What a minibinder needs to hold a strand-rich face of a DUF6265 protein

The target is a DUF6265 family protein from Flavobacteriaceae, and the sequence used here may be one domain of it.

Target sequence: MRLLIPLLLLNWGLTHAQNTLQLEEGESSPNATLDGVAWIEGSWQGEALGGKVEEIWSPALGGSMMFSFKLVHDGKISFYEFGHIQEKDNTLVLQLKHFNGNLTGWETQKETVDFKLVKLEKDKVYFEGLTMEKLDGDEMQVSVVVGQEGKTKELVFNYRKYY

The binder is a minibinder of 84 residues.

Starting design: SARKERLFAEIEELYERAHDIFYGSDDAEDDAEAFSLLLQVRDKAKELVALAEADGDDETLEEYYSYLRERASGHVGGIALNAV

Every structure and every ranking below is a computer model's prediction; none of it has been observed in an experiment.

In the starting design, helices 1, 2 and 4 face the target. On helix 1, His19 rests on target Lys151, while Phe22 and Tyr23 lie along the target strand around Val146 to Lys153. Phe22 and Ser25 each make a backbone hydrogen bond to Lys153. On helix 2, Asp31 forms a salt bridge with Lys153, Phe35 sits among Leu49, Leu71, His73, Ser78 and Phe79, Leu39 covers His73, and Arg42 hydrogen-bonds to the backbone of Ser78. On helix 4, His75 reaches Glu81 and His98, and Ile79 meets Phe79 and Trp106. Near the end of the chain, Asn82 touches Trp106 and makes a backbone hydrogen bond to Asn100.

Q: The first variant has two mutations on helix 2: Ala32 to Phe and Leu39 to Ala. Ala32 lies lightly against target Leu49 and Gly50; Leu39 covers His73. What happens when bulk moves from one position to the other?

A: The variant ranks far lower, and the parent sequence stays as it is. The model finds no arrangement it trusts, so there are no new contacts to read. Phe32 may be too large for its spot, but the loss of Leu39 could matter just as much.

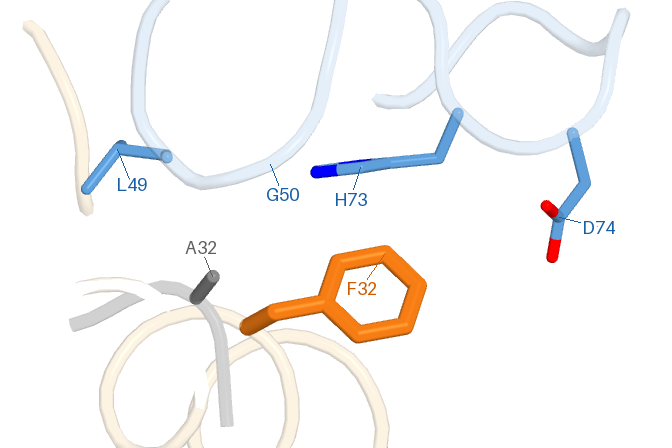
Ala32 to Phe beside target residues Leu49, Gly50 and His73, with the old side chain in gray, the new one in orange and the target's residues in blue. In every panel, a dashed line is a polar contact in that particular model; the text goes by what most predictions agree on, which may be fewer bonds.

Q: On helix 1, His19 becomes Tyr and Tyr23 becomes Phe. His19 rests on Lys151; Tyr23 lies against Gly147, Lys151, Thr152 and Lys153. Is the change an improvement?

A: This variant is more likely to bind, by the model, and both mutations join the parent sequence. Tyr19 still touches Lys151 and adds contacts with Gln148 and Glu149, including side-chain hydrogen bonds to their backbone. Phe23 keeps its neighbors and gains Gln148. Nearby, Tyr15 now hydrogen-bonds to Glu149 and the backbone of Gly77 to Gln148. A likely reason is that Tyr19 offers both a ring and a hydroxyl, though the two mutations are not tested apart.

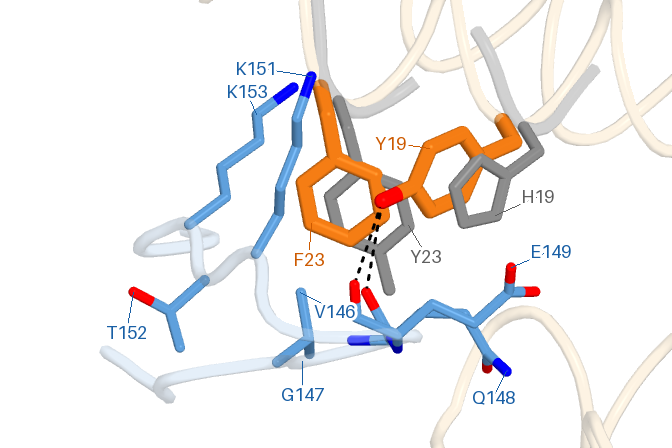
His19 to Tyr and Tyr23 to Phe beside target residues Gln148, Glu149, Lys151 and Lys153.

Q: Ser25, in the loop after helix 1, becomes Asn, and Phe35 on helix 2 becomes Lys. Ser25 makes a backbone hydrogen bond to Lys153; Phe35 fills the patch formed by Leu49, Leu71, His73, Ser78 and Phe79. Can a charged chain take over there?

A: It scores far below the parent sequence, which is kept. The model no longer settles on a trusted placement. The probable trouble is a charged lysine facing a largely greasy patch, although Asn25 changes at the same time.

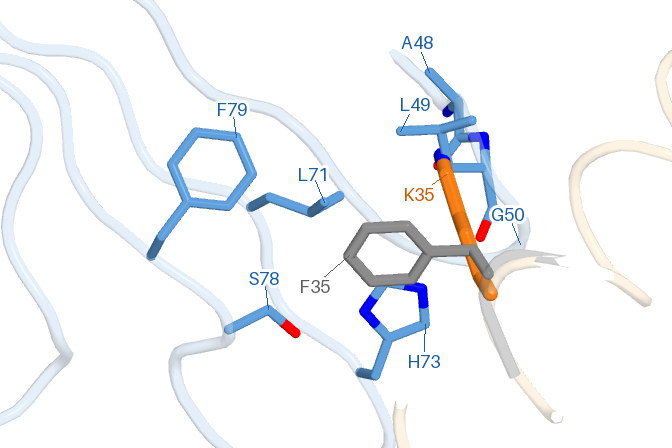
Phe35 to Lys, laid onto the earlier design's pose, beside target residues Leu49, Leu71, His73 and Phe79.

Q: Phe35 now becomes Tyr, and Gly77 on helix 4 becomes Phe. Phe35 has the same neighbors as before, and Gly77 offers only its backbone hydrogen bond to Gln148. Does the model favor the pair?

A: Yes, the variant ranks higher, and both mutations are carried forward. Tyr35 stays against Leu49, Leu71 and His73 but loses touch with Ser78 and Phe79. Phe77 gives up the backbone bond and lies on Val146 and Gln148 instead. The gain may come from the new ring on helix 4, but the pair is tested only together.

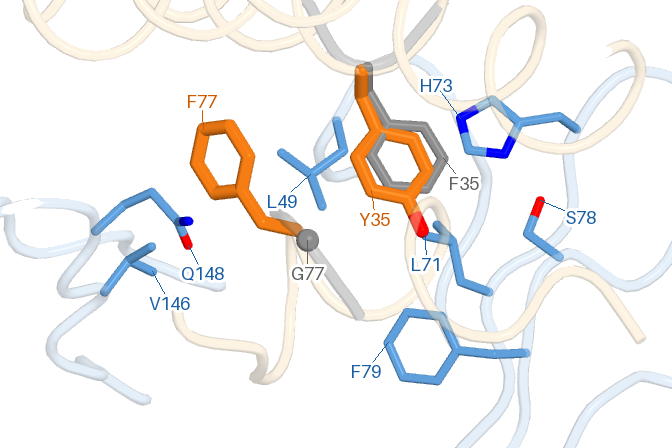
Phe35 to Tyr and Gly77 to Phe beside target residues Leu49, Leu71, His73, Val146 and Gln148.

Q: Two neighbors on helix 1 change: Phe22 to Val and Phe23 to Asp. Phe22 covers Val146 and Lys153 and makes a backbone hydrogen bond to Lys153; Phe23 lies on Gln148, Lys151, Thr152 and Lys153. How much do these rings matter?

A: Apparently a great deal: the variant is much less likely to bind, by the model, and the parent sequence stands. No reliable pose remains. Both positions lose a large aromatic ring, which probably strips cover from the strand.

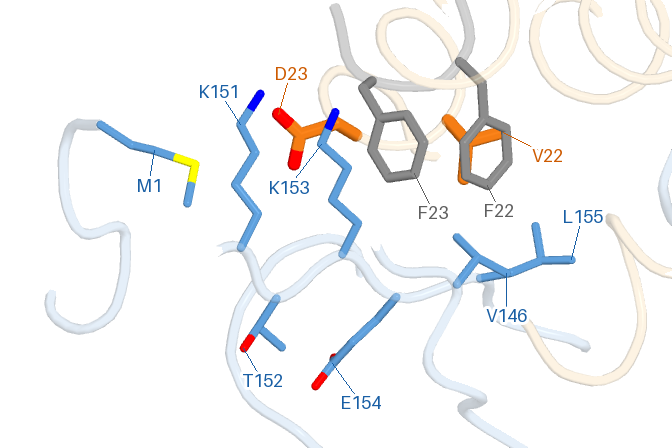
Phe22 to Val and Phe23 to Asp beside target residues Val146, Lys151, Thr152 and Lys153.

Q: Ala72, in the loop before helix 4, becomes Ser, and His75 on helix 4 becomes Ser. Ala72 only grazes Gln148, while His75 hydrogen-bonds to Glu81 and His98 and touches Leu96 and Val144. What follows from trimming the histidine?

A: The variant scores above the parent sequence, and both serines are kept. Ser72 makes a backbone hydrogen bond to Gln148. Ser75 has only light contact with Glu81, His98, Trp106 and Val146. Tyr35 regains Ser78, now with a hydrogen bond. Since His75 gives up real contacts, the contacts alone do not explain the gain well.

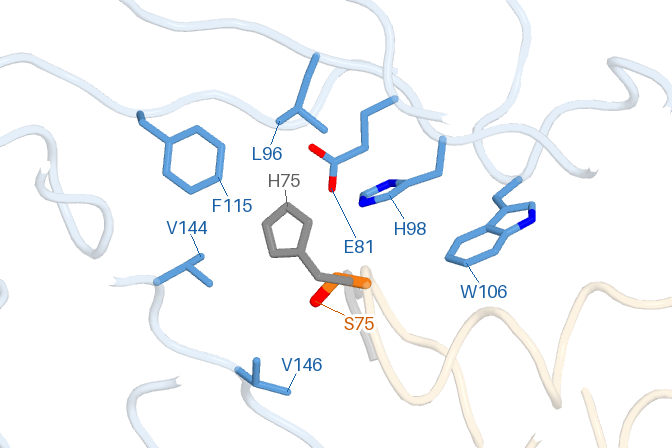
His75 to Ser beside target residues Glu81, Leu96, His98 and Val144.

Q: Phe22 becomes Arg, and Ala32 becomes Gly. Phe22 covers Val146 and Lys153; Ala32 touches Leu49. Will a long, charged chain do the work of a ring?

A: No. The variant ranks far lower, without a dependable pose, and is dropped. Arg22 is long but lacks the greasy ring, and it brings positive charge close to Lys153. What Gly32 contributes cannot be separated.

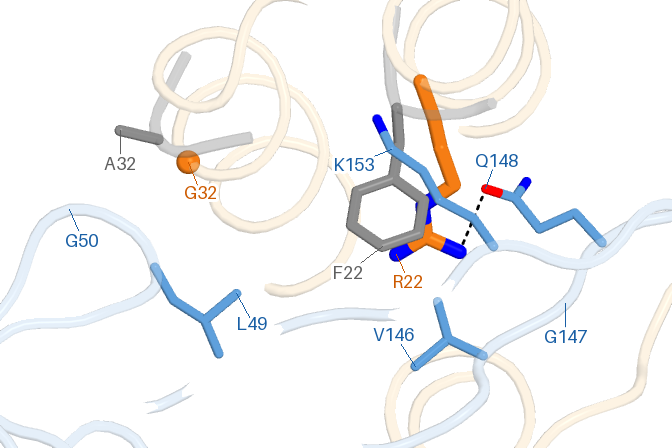
Phe22 to Arg and Ala32 to Gly beside target residues Leu49, Val146 and Lys153.

Q: On helix 4, Ser75 becomes Ile and Ile79 becomes Gln. Ser75 makes light contacts only; Ile79 lies against Trp106. Does more grease at one position pay for less at the other?

A: The model ranks this variant lower, so the parent sequence is unchanged. Ile75 does settle on His98, and Gln79 still touches Trp106. Yet Tyr35 loses its contacts with Ser78 and Phe79, which may be part of the cost.

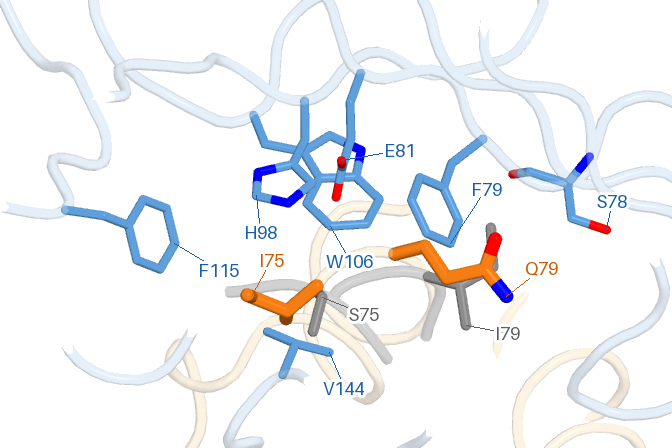
Ser75 to Ile and Ile79 to Gln beside target residues Phe79, His98 and Trp106.

Q: Asp31 on helix 2 becomes Ser, and Arg71, in the loop before helix 4, becomes Gln. Each original side chain forms a salt bridge, Asp31 with Lys153 and Arg71 with Glu149. Can neutral polar groups replace them?

A: Not fully, it seems: the variant scores below the parent sequence and is set aside. Ser31 hydrogen-bonds to Lys153, while Gln71 makes only slight contact with Gln148 and Glu149. Losing two opposite-charge pairs is the likely reason.

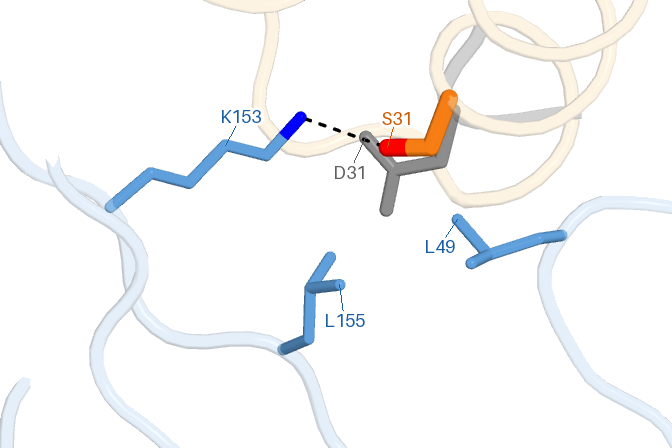
Asp31 to Ser beside target residues Leu49, Lys153 and Leu155.

Q: Two loop serines become large aromatics: Ser25 to Trp and Ser72 to Tyr. Both serines hold the target through backbone hydrogen bonds, to Lys153 and Gln148 respectively. Do bigger side chains find something to grip?

A: Hardly. The variant is less likely to bind, by the model, and the parent sequence remains. Trp25 finds no lasting contact, and Tyr72 only brushes Trp106, Glu107 and Gln148. Both backbone bonds disappear, though Arg71's backbone makes one to Gln148. The added bulk probably gets in the way of close contact.

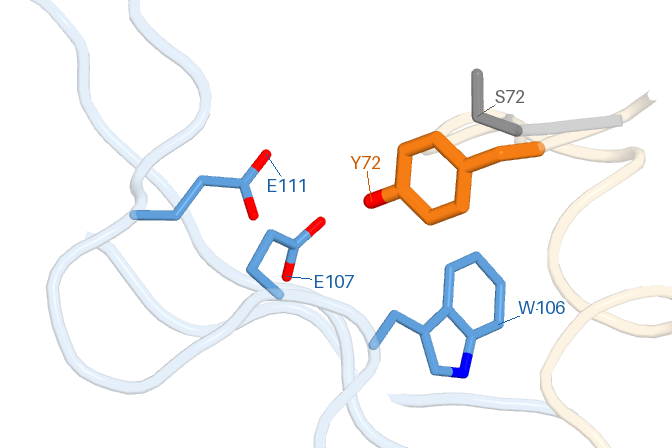
Ser72 to Tyr beside target residues Trp106, Glu107 and Glu111.

Q: Tyr19 becomes Asn, and Tyr35 becomes Phe. Tyr19 touches Gln148, Glu149 and Lys151 and hydrogen-bonds to the backbone of the first two; Tyr35 fills its patch and hydrogen-bonds to Ser78. Which features are missed?

A: The variant ranks lower and is not carried forward. Asn19 keeps just a hydrogen bond to Lys151. Phe35 holds Leu49, Leu71, His73 and Phe79 but loses Ser78. Asn19, smaller and without a ring, may cover too little, but this variant alone cannot divide the blame.

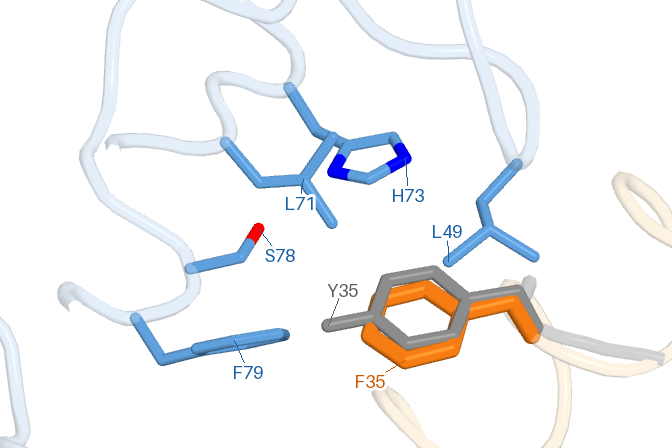
Tyr35 to Phe beside target residues Leu49, Leu71, His73, Ser78 and Phe79.

Q: Helix 1 loses two rings: Tyr15 to Ser and Phe22 to Asp. Tyr15 hydrogen-bonds to Gln148 and Glu149; Phe22 covers Val146 and Lys153. Could Asp22 make up for it by pairing with the lysine?

A: The model gives no sign of that. The variant falls far below the parent sequence, with no pose to trust, and the parent is retained. Loss of aromatic cover is again the simplest inference.

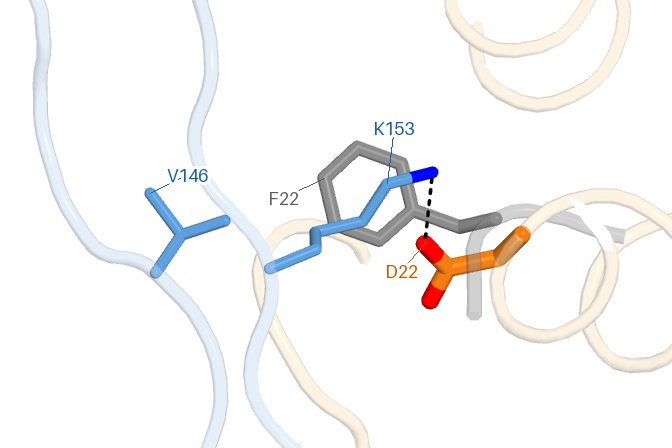
Phe22 to Asp beside target residues Val146 and Lys153.

Q: On helix 2, Asp31 becomes Ala and Leu39 becomes Asn. Asp31 holds Lys153 by a salt bridge; Leu39 covers His73. Does the helix stay in place?

A: The binder shifts, and the variant ranks far lower, leaving the parent sequence as it was. Ala31 makes only faint contact with Leu49 and Lys153, and Asn39 hydrogen-bonds to Ser78. Tyr35 loses Leu71 and His73. A charge pair and a greasy contact vanish together, so either could be behind the drop.

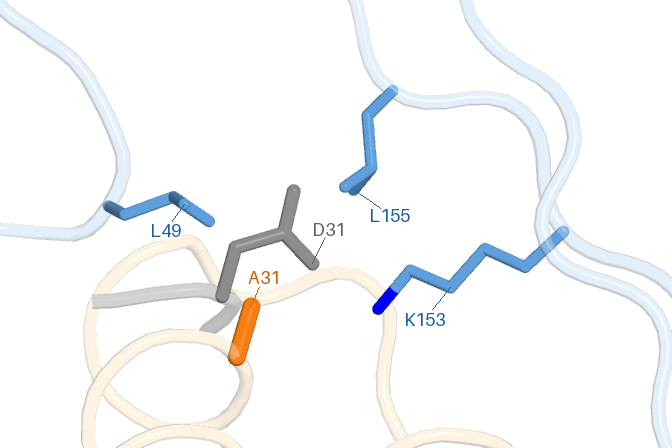
Asp31 to Ala beside target residues Leu49, Lys153 and Leu155.

Q: Tyr15 becomes Arg, and Asn82 becomes Asp. Tyr15 bonds to Gln148 and lies on Glu149; Asn82 touches Trp106 and makes a backbone hydrogen bond to Asn100. Is a positive charge facing Glu149 a better choice?

A: Not in this pairing: the variant scores below the parent sequence, which is kept. Arg15 does form a salt bridge with Glu149, but Arg71 loses its own, so the charge pairing is probably swapped rather than added. Asp82 stays only loosely near Asn100.

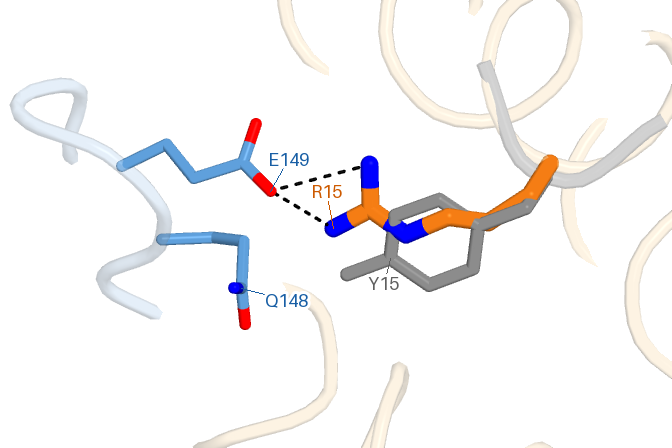
Tyr15 to Arg beside target residues Gln148 and Glu149.

Q: Phe23 becomes Glu, and Gly78 on helix 4 becomes Phe. Phe23 lies along Gln148, Lys151, Thr152 and Lys153; Gly78 sits lightly by Trp106. Will an acid suit this lysine-rich stretch?

A: By the model, the variant is far less likely to bind, and it is discarded. Glu23 touches only Lys151, while Phe78 lies on Trp106. Tyr15 also loses its contacts with Gln148 and Glu149. The charge apparently does not replace the ring's broad cover, though Phe78 may share the blame.

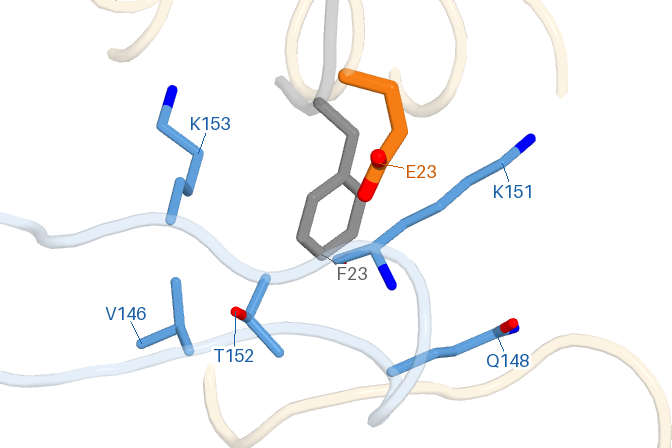
Phe23 to Glu beside target residues Gln148, Lys151, Thr152 and Lys153.

Q: On helix 4, Ser75 becomes Glu and Phe77 becomes Leu. Ser75 makes light contacts; Phe77 lies on Val146 and Gln148. Is any greasy side chain enough at 77?

A: This variant ranks lower, and the parent sequence holds. Leu77 keeps Gln148 but loses Val146, and Glu75 makes no firm contact. The smaller, non-aromatic side chain probably covers less, but Glu75 could also contribute.

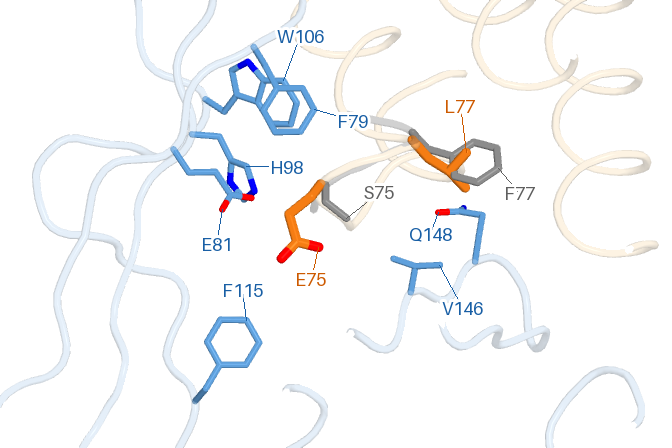
Ser75 to Glu and Phe77 to Leu beside target residues His98, Trp106, Val146 and Gln148.

Q: Tyr35 becomes Phe once more, this time with Ser72 to Ala. Tyr35 fills its patch and hydrogen-bonds to Ser78; Ser72 makes a backbone hydrogen bond to Gln148. Are these polar details essential?

A: The two score about level, so the parent sequence is not replaced. Phe35 keeps all five neighbors without the hydrogen bond. Ala72 only skims Gln148, but the backbone of Arg71 now bonds there. The ring at 35 seems to matter more than its hydroxyl.

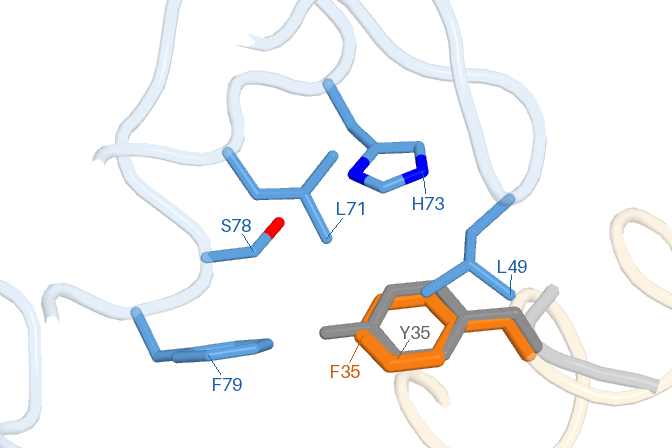
Tyr35 to Phe beside target residues Leu49, Leu71, His73, Ser78 and Phe79.

The best design overall is therefore the parent sequence that carries Tyr19, Phe23, Tyr35, Ser72, Ser75 and Phe77. It ranks far above the starting design, and its predicted interface is confident.

Final design: SARKERLFAEIEELYERAYDIFFGSDDAEDDAEAYSLLLQVRDKAKELVALAEADGDDETLEEYYSYLRERSSGSVFGIALNAV

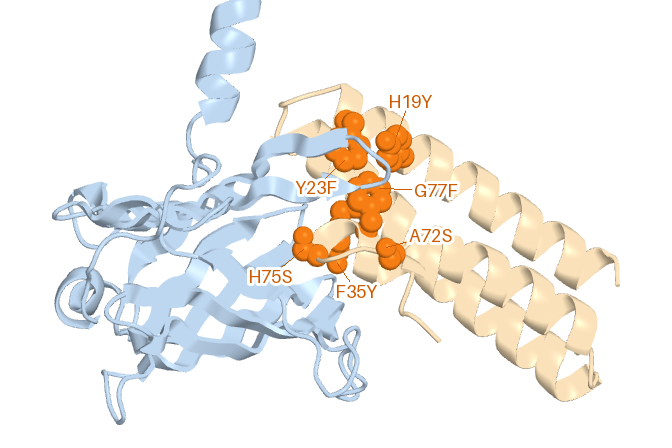
The whole final complex, with the target in pale blue, the binder in pale orange and the side chains that differ from the start as orange spheres.

What does this target want from a binder? The predictions favor broad aromatic cover along the strand from Val146 to Lys153: Phe at 22, 23 and 77, and Tyr at 15 and 19. Position 22 gives the most consistent signal, since Val, Arg and Asp all come with large drops, though always beside a second mutation. Position 35 wants an aromatic ring for the patch around Leu49, Leu71 and His73; Tyr and Phe look nearly interchangeable, while Lys does badly. Leu suits 39, and a small Ala seems to suit 32. Asp31 and Arg71 are worth keeping as charge partners for Lys153 and Glu149. Position 75 does well with a small Ser, and Ile79 is best left facing Trp106. The loops at 25 and 72 appear to work through their backbone, so bulky side chains are best avoided there. Above all, the predictions advise against trading the rings of helix 1 for charge, even beside lysines that seem to invite it. Because the mutations come in pairs, each of these lessons is a lead to test rather than a settled rule.